# Sequence changes in a nanobody against an antibiotic biosynthesis monooxygenase

The target was an antibiotic biosynthesis monooxygenase from Pseudomonadota, possibly one domain of a longer protein. The binder was a nanobody, numbered here sequentially along the chain shown. All structures and outcomes below were computed by a predictive model; none has been tested in the laboratory.

Target sequence: MVKVIAVLTAQEGHEEKLFEALKSVIEPTRAEPGCFHYDLYRDPKTPTRFVFDEAWESAEHLAAHARSAHLTAMREATKDILASREVFVLDRAS

Starting nanobody: QVQLVESGGGLVRPGGSLRLSCAASGSISDFLLIGWYRQAPGKQRELVARIFIGDSTDYADSVKGRFTISRDNAKNAVYLQMNSLKPEDTAVYYCNALNINRASGDYWGQGTQVTVSS

Co-folded model of the target and the binder:
Amino acid sequence: MVKVIAVLTAQEGHEEKLFEALKSVIEPTRAEPGCFHYDLYRDPKTPTRFVFDEAWESAEHLAAHARSAHLTAMREATKDILASREVFVLDRAS
Amino acid sequence: QVQLVESGGGLVRPGGSLRLSCAASGSISDFLLIGWYRQAPGKQRELVARIFIGDSTDYADSVKGRFTISRDNAKNAVYLQMNSLKPEDTAVYYCNALNINRASGDYWGQGTQVTVSS
């Protein structure tokens, strides 16, 4: 199992546009082989911050997701409204 | 920002061996995958071998048992040991890497020629 936490920060004033784009990949991603879960969170204290909580069966499944048509399209659509993007591929420590 | 440079290609007789190296100009420890594709003249580029961040590997059926991929994070390099080479292995071999931390995190090298002929 591969754990992923992705933190995406919208440029100020673009929070809702980013939110709609991030929502658009949820259903296609959950349908991918090896997607255990794919959940989007917003930070109520920092409205520009969004977090995906993900789990994948393997690194191979995660790589296929990273190259998928829906994720590629979302990254292209959001490139000019993101302030930052940090993706953590994690091992369980407890 | 990371550059990939392939080396180790050349001319070899059938049954011979070659070791390809892919040197990265930066750290490869964060790459989700790094590996090798090849393209023969007039053919589509195809996967040969790749190694993932957790050290699992994936090989094309045509090279299983003959080729071995490995990596050295301290040297920022990935290697392809190619044994029992056949004329069908003749192609340009390209190093490819994916870093999902970057919006444009898919990197390709310039390629190294491998020719297997008597």

The starting design was modelled against a surface made of helix and strand. In CDR1, Leu32 packed on target Leu62 and Ala63, and Leu33 on target Arg67. In CDR2, Phe52 covered target Ala59 and Glu60, and Ser56 hydrogen-bonded to Glu60. CDR3 supplied the rest. Ile100 packed on target Leu62 and Val87, and its backbone hydrogen-bonded to Arg85. The side chain of Asn101 hydrogen-bonded to the backbone of Val87. Around target Arg67, Asn96 made a hydrogen bond, Asp106 a salt bridge and Leu98 a packing contact, while binder Arg50 placed a like charge nearby.

In each round, mutations were made in the incumbent, the best design so far, which was replaced only by a variant predicted to be better.

## 1. Ser56, Ile100 and Arg102

The mutations were asparagine in place of Ser56 (CDR2), phenylalanine in place of Ile100 and leucine in place of Arg102 (both CDR3). It seems that this variant would bind the target less strongly than the incumbent, by prediction, so the starting design was retained. Ser56 had hydrogen-bonded to target Glu60, Ile100 had packed on Leu62 and Val87, and Arg102 had only grazed Arg85. The model did not settle on a reliable placement for the variant, so its new contacts cannot be read. The bulk of phenylalanine may have suited the Ile100 site poorly, but the three changes were not separated.

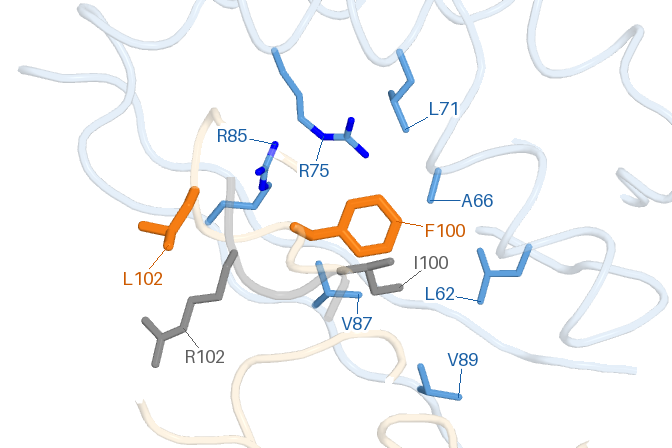
Phenylalanine in place of Ile100 and leucine in place of Arg102, with old side chains gray, new ones orange and target residues, including Leu62, Arg85 and Val87, blue. The close-ups each come from a single predicted structure, whose polar contacts are dashed; only those that persist from model to model count as bonds in the text.

## 2. Leu33, Phe52 and Asn101

Here glycine stood in place of Leu33 (CDR1), tyrosine in place of Phe52 (CDR2) and lysine in place of Asn101 (CDR3). In this triple mutant, predicted target binding diminished, and the incumbent stayed. Leu33 had packed on target Arg67, Phe52 on Ala59 and Glu60, and Asn101 had held the backbone of Val87. No trustworthy interface was modelled for the variant. Glycine has no side chain to replace leucine's packing, which is one likely loss among the three changes.

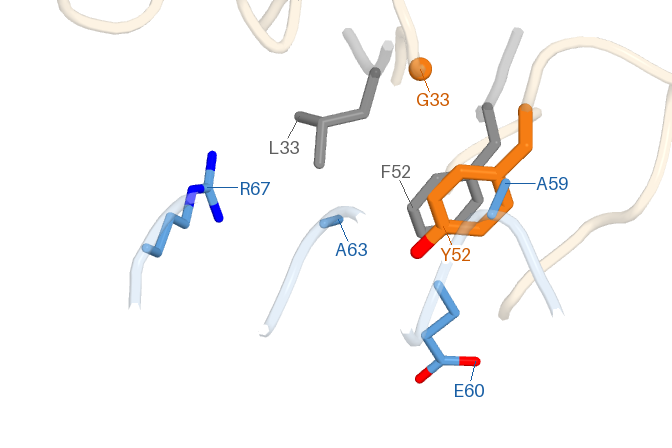
Tyrosine in place of Phe52 and glycine in place of Leu33, near target Ala59, Glu60, Ala63 and Arg67.

## 3. Arg102 and Ala103

Two neighbours in CDR3 changed: serine in place of Arg102 and valine in place of Ala103. Seemingly, the variant's predicted affinity for the target was about the same as the incumbent's, and the incumbent was kept. Both original residues had made only marginal contact, Arg102 with target Arg85 and Ala103 with Arg75 and Arg85. Their replacements touched the same two arginines just as lightly. Binder Ile53 gained packing on target Val89, with no clear predicted benefit. Weak contacts before and after probably explain the small effect.

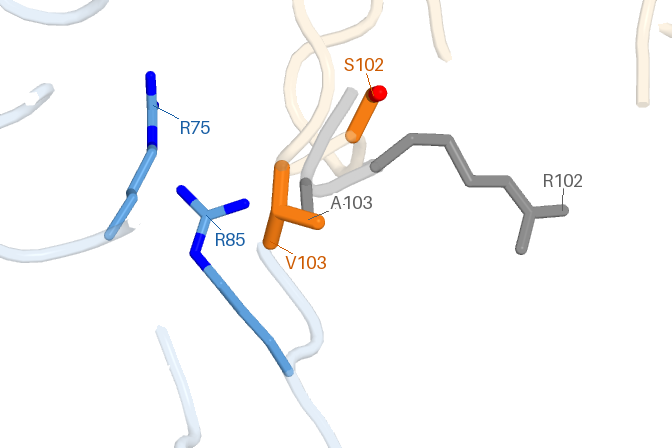
Valine in place of Ala103 and serine in place of Arg102, near target Arg75 and Arg85.

## 4. Leu33 and Ile100

This round combined asparagine in place of Leu33 (CDR1) with valine in place of Ile100 (CDR3). It seems, from the prediction, that the variant would bind the target less strongly than the incumbent, which therefore remained. Leu33 had packed on target Arg67, and Ile100 on Leu62 and Val87. The variant's interface was too uncertain to interpret. Valine is smaller than isoleucine and may have filled the site less well, though asparagine could equally have been responsible.

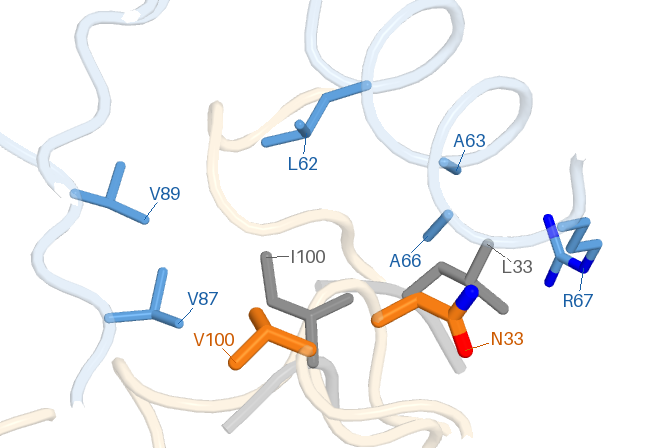
Valine in place of Ile100 and asparagine in place of Leu33, near target Leu62, Ala63, Ala66, Arg67, Val87 and Val89.

## 5. Ile100

A single mutation in CDR3 put leucine in place of Ile100. In this mutant, predicted target binding was enhanced, and it became the incumbent. Leu100 kept the packing on target Leu62 and Val87, but the backbone hydrogen bond to Arg85 was no longer seen. Leucine has the same size and greasiness as isoleucine with a different branching, so shape may be what mattered. The listed contacts alone do not account for the gain.

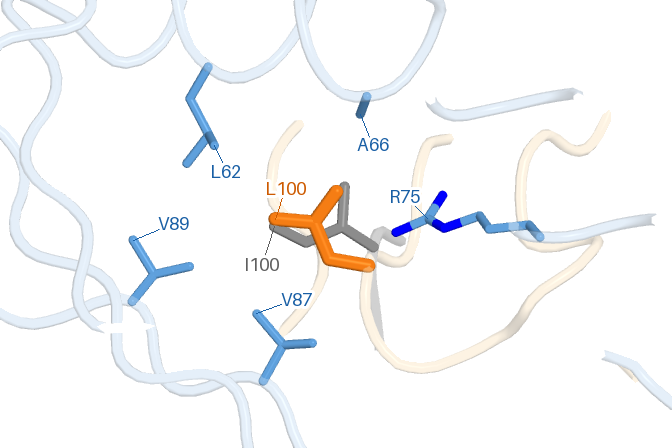
Leucine in place of Ile100, near target Leu62, Ala66, Arg75, Val87 and Val89.

## 6. Asn101 and Arg102

Histidine was placed in place of Asn101 and glutamine in place of Arg102, both in CDR3. Seemingly, the variant's predicted affinity for the target was lower than the incumbent's, and the incumbent was unchanged. Asn101 had hydrogen-bonded through its side chain to the backbone of target Val87 and packed on that residue, whereas Arg102 had only brushed Arg75 and Arg85. No dependable pose emerged for the variant. Asn101 had more to lose, so the larger histidine is the likelier cause, but the pair was not split.

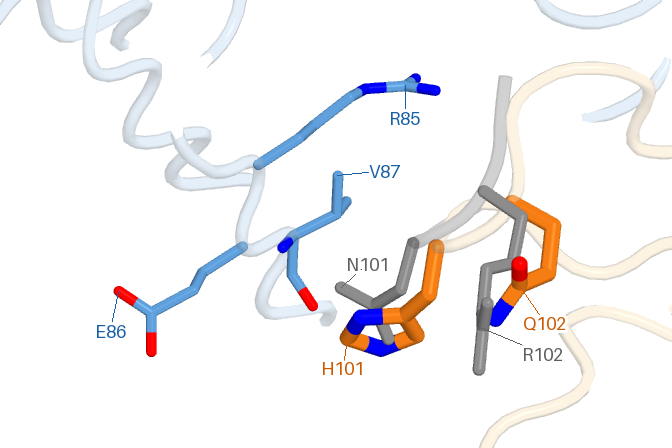
Histidine in place of Asn101 and glutamine in place of Arg102, near target Arg85, Glu86 and Val87.

## 7. Leu33

Aspartate alone was placed in place of Leu33 in CDR1. It seems that this variant would bind the target more strongly than the incumbent, by prediction, and it was carried forward. In the incumbent, Leu33 had made only slight contact with target Ala63 and Arg67. Asp33 formed a salt bridge with Arg67, and binder Leu98 gained packing on Ala66. The pairing of opposite charges offers a simple explanation for the gain.

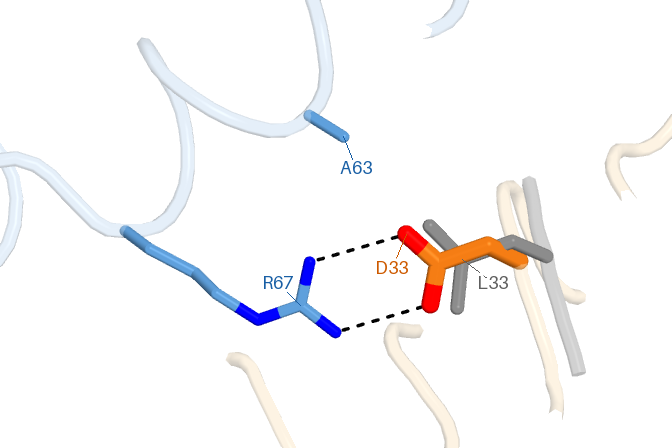
Aspartate in place of Leu33, near target Ala63 and Arg67.

## 8. Phe52 and Ser56

Both mutations lay in CDR2: alanine in place of Phe52 and glycine in place of Ser56. In the double mutant, predicted target binding diminished greatly, and the incumbent held its place. Phe52 had packed on target Ala59 and Glu60, but Ala52 reached only Glu60. Ser56 had made no steady contact in this incumbent, while Gly56 gained a backbone hydrogen bond to Glu60. The loss of the large aromatic side chain probably outweighed that bond.

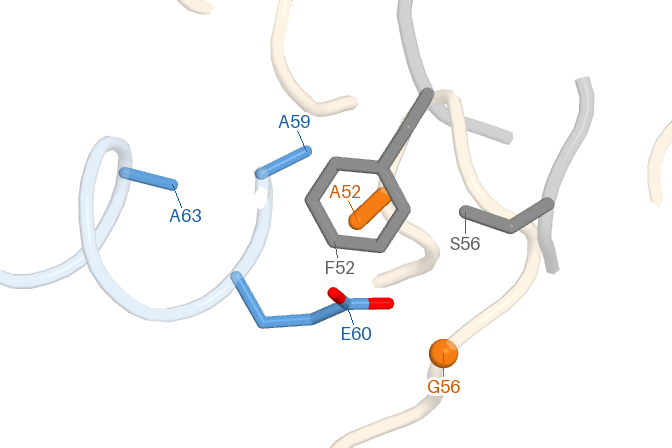
Alanine in place of Phe52 and glycine in place of Ser56, near target Ala59, Glu60 and Ala63.

## 9. Leu32, Arg102 and Ser104

Isoleucine was introduced in place of Leu32 (CDR1), with alanine in place of Arg102 and aspartate in place of Ser104 (both CDR3). Seemingly, the variant's predicted affinity for the target was higher than the incumbent's, and it took over. Ile32 kept the packing on target Leu62 and Ala63 and added Val89. Ala102 made a backbone hydrogen bond to Arg85, Asp104 lightly touched Arg75, and binder Leu100 gained packing on Ala66. Removing a positive charge and adding a negative one near target arginines may have helped, but no single mutation can claim the gain.

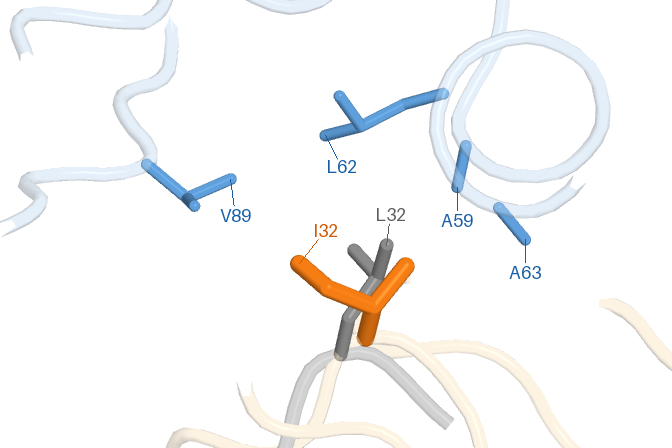
Isoleucine in place of Leu32, near target Ala59, Leu62, Ala63 and Val89.

## 10. Phe52, Asn101 and Ala103

The set was histidine in place of Phe52 (CDR2), with glutamate in place of Asn101 and aspartate in place of Ala103 (both CDR3). It seems that the variant would bind the target far less strongly than the incumbent, according to the prediction, and it was set aside. His52 still packed on target Ala59 and Glu60. Glu101 retained its contacts with Val87 and added a backbone hydrogen bond to Arg85, with which Asp103 formed a salt bridge. These contacts do not explain the large loss; they show only that an added salt bridge did not ensure a better prediction.

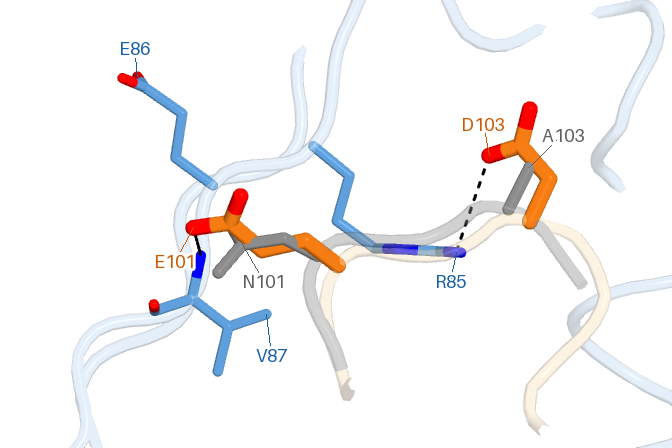
Glutamate in place of Asn101 and aspartate in place of Ala103, near target Arg85, Glu86 and Val87.

## 11. Phe52, Ala103 and Asp104

Arginine went in place of Phe52 (CDR2), valine in place of Ala103 and asparagine in place of Asp104 (both CDR3). In this mutant, predicted target binding diminished greatly, and the incumbent was retained. Phe52's packing on target Ala59 and Glu60 gave way to slight contact by Arg52 with those residues and Ala63. Val103 remained peripheral, Asn104 lost the light touch on Arg75, and binder Ile32 no longer packed on Val89. Exchanging a greasy aromatic for a charged chain was probably costly, though the other changes may have contributed.

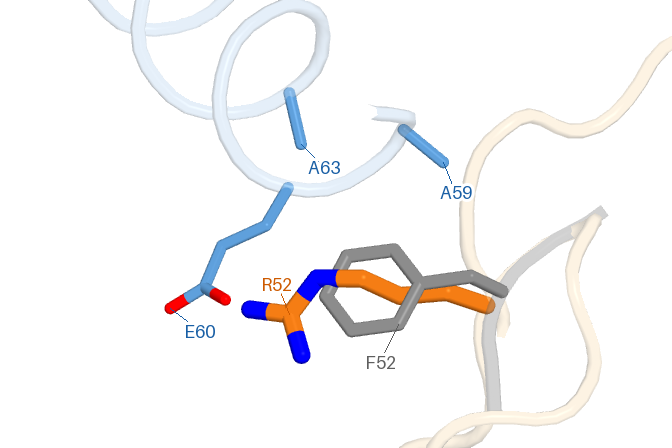
Arginine in place of Phe52, near target Ala59, Glu60 and Ala63.

## 12. Thr57 and Ala103

Isoleucine was placed in place of Thr57 (CDR2) and proline in place of Ala103 (CDR3). Seemingly, the variant's predicted affinity for the target was higher than the incumbent's, making it the new incumbent. Position 57 made no steady target contact before or after, and position 103 only skimmed target Arg75 and Arg85 in both designs. The contacts therefore leave the gain unexplained, and it cannot be assigned to either mutation.

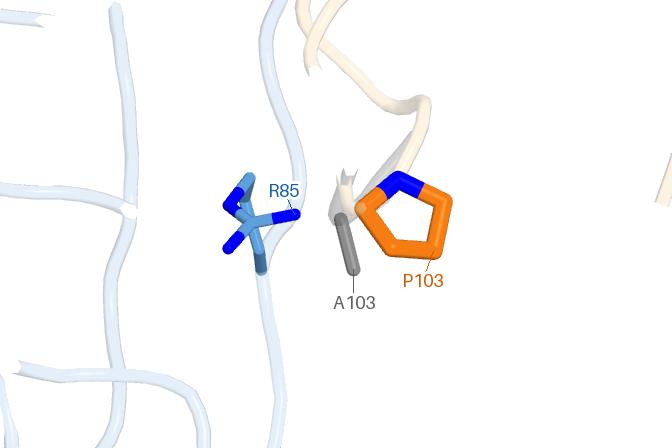
Proline in place of Ala103, near target Arg85.

## 13. Asn101 and Asp104

Two CDR3 residues changed, with lysine in place of Asn101 and asparagine in place of Asp104. It seems that the variant would bind the target less strongly than the incumbent, as predicted, so the incumbent continued. Lys101 still packed on target Val87 but lost the side-chain hydrogen bond to its backbone. Asn104 touched Arg75 as lightly as Asp104 had. The lost bond, together with a new positive charge near target arginines, may account for the decline.

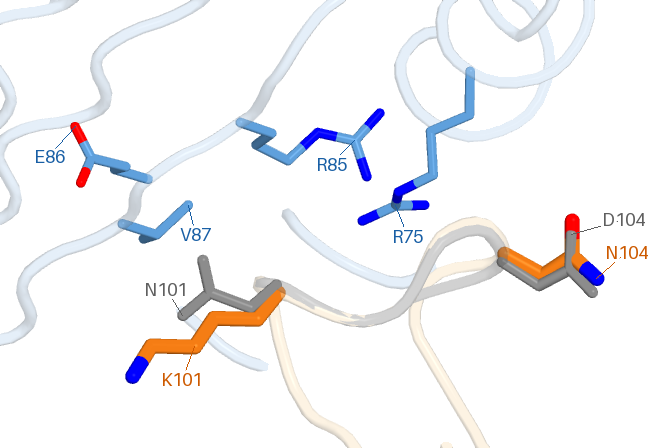
Lysine in place of Asn101 and asparagine in place of Asp104, near target Arg75, Arg85, Glu86 and Val87.

## 14. Phe52, Leu100 and Pro103

Tyrosine replaced Phe52 (CDR2), while methionine stood in place of Leu100 and leucine in place of Pro103 (both CDR3). In the triple mutant, predicted target binding diminished greatly, and the incumbent was kept. Tyr52 preserved the packing on target Ala59, Glu60 and Ala63. Met100, however, exchanged Leu62, Ala66 and Val87 for Val89, and Leu103 packed on Leu8, Met74, Arg75 and Arg85. Asn101 lost its hydrogen bond to the Val87 backbone, and Ala102's backbone bond moved from Arg85 to Arg75. Asp104 gained a salt bridge with Arg85. The rearranged CDR3 contacts probably cost more than they returned.

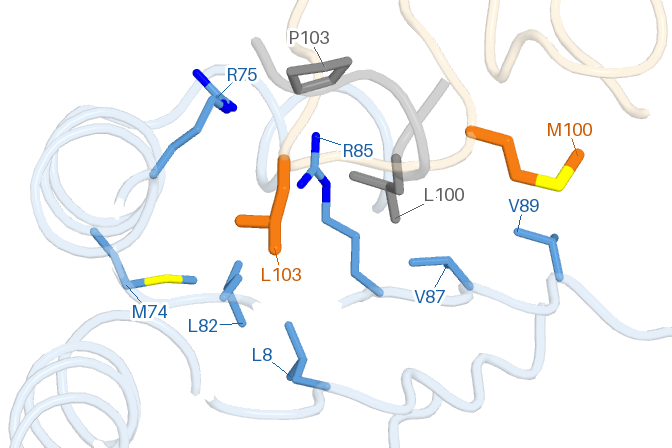
Methionine in place of Leu100 and leucine in place of Pro103, near target residues including Leu8, Met74, Arg75, Arg85, Val87 and Val89.

## 15. Gly54, Asp55 and Asn99

Aspartate was placed in place of Gly54 and glycine in place of Asp55 (both CDR2), with aspartate in place of Asn99 (CDR3). Seemingly, the variant's predicted affinity for the target was higher than the incumbent's, and it was carried forward. None of the three original residues had made steady contact. Asp54 now packed on target Ala59, while Gly55 and Asp99 remained without steady contacts. Binder Tyr37, in the framework, gained a hydrogen bond to Arg67. Against this, Ser56 lost its bond to Glu60, and binder Asp58 placed a like charge near that residue. The new contacts may have outweighed these costs, but the mutations were not separated.

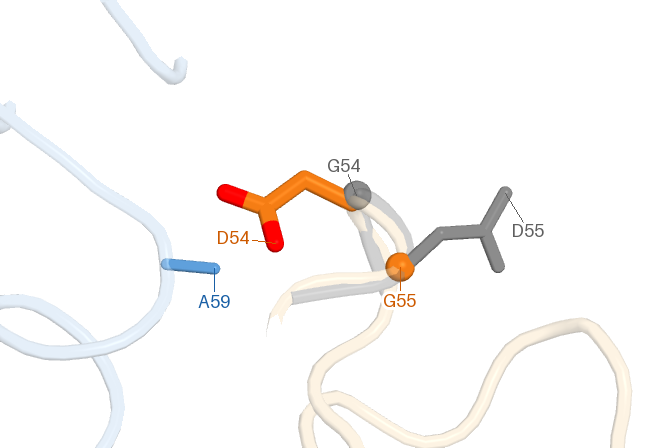
Aspartate in place of Gly54 and glycine in place of Asp55, near target Ala59.

## 16. Ile32, Leu98 and Asp104

Glycine was introduced in place of Ile32 (CDR1), lysine in place of Leu98 and asparagine in place of Asp104 (both CDR3). It seems that this variant would bind the target far less strongly than the incumbent, by prediction, and it was not adopted. Ile32 had packed on target Leu62, Ala63 and Val89, and Leu98 on Ala63, Ala66 and Arg67; Asp104 had made slight contact with Arg75. The variant's interface could not be placed with confidence. Loss of greasy packing and a lysine near target Arg67 are plausible reasons.

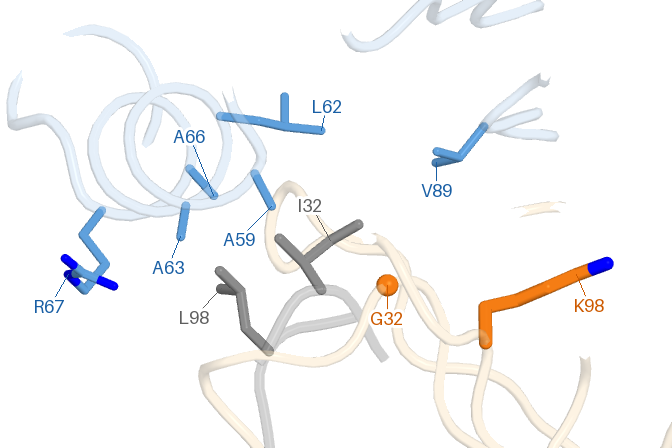
Glycine in place of Ile32 and lysine in place of Leu98, near target Ala59, Leu62, Ala63, Ala66, Arg67 and Val89.

## The final design and what the target favored

The best design overall was the variant from round 15, predicted to bind far more strongly than the starting nanobody, with a confidently modelled interface.

Final nanobody: QVQLVESGGGLVRPGGSLRLSCAASGSISDFIDIGWYRQAPGKQRELVARIFIDGSIDYADSVKGRFTISRDNAKNAVYLQMNSLKPEDTAVYYCNALDLNAPDGDYWGQGTQVTVSS

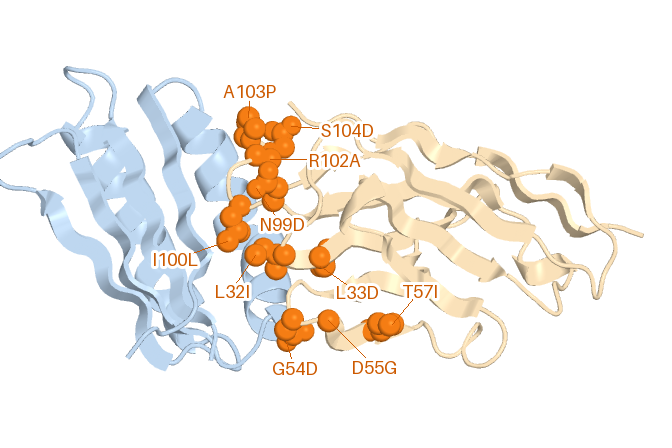
The whole final complex, with the target pale blue, the binder pale orange and the side chains that differ from the start shown as orange spheres.

The predictions favored a greasy core bordered by selected polar contacts. Binder positions 32, 98 and 100 faced target Leu62, Ala63, Ala66 and the Val87–Val89 strand, and called for medium-sized aliphatic side chains. Leucine at 100 had the clearest support, having improved on isoleucine alone. At position 52, phenylalanine was never bettered: tyrosine, alanine, histidine and arginine all appeared in losing sets, though always with other mutations.

Target Arg67 favored an acid at position 33, where aspartate gained on its own. Asn101 also appeared worth keeping for its hydrogen bond to the Val87 backbone, since lysine, histidine and glutamate all came in losing combinations. Near target Arg75 and Arg85, alanine at 102, proline at 103 and aspartate at 104 belonged to winning sets, but their separate effects remain unknown. So do those of the changes at 54, 55, 57 and 99.

The predictions advised against shrinking the greasy contacts, placing positive charge at positions 52, 98 or 101, and assuming that an extra salt bridge must help.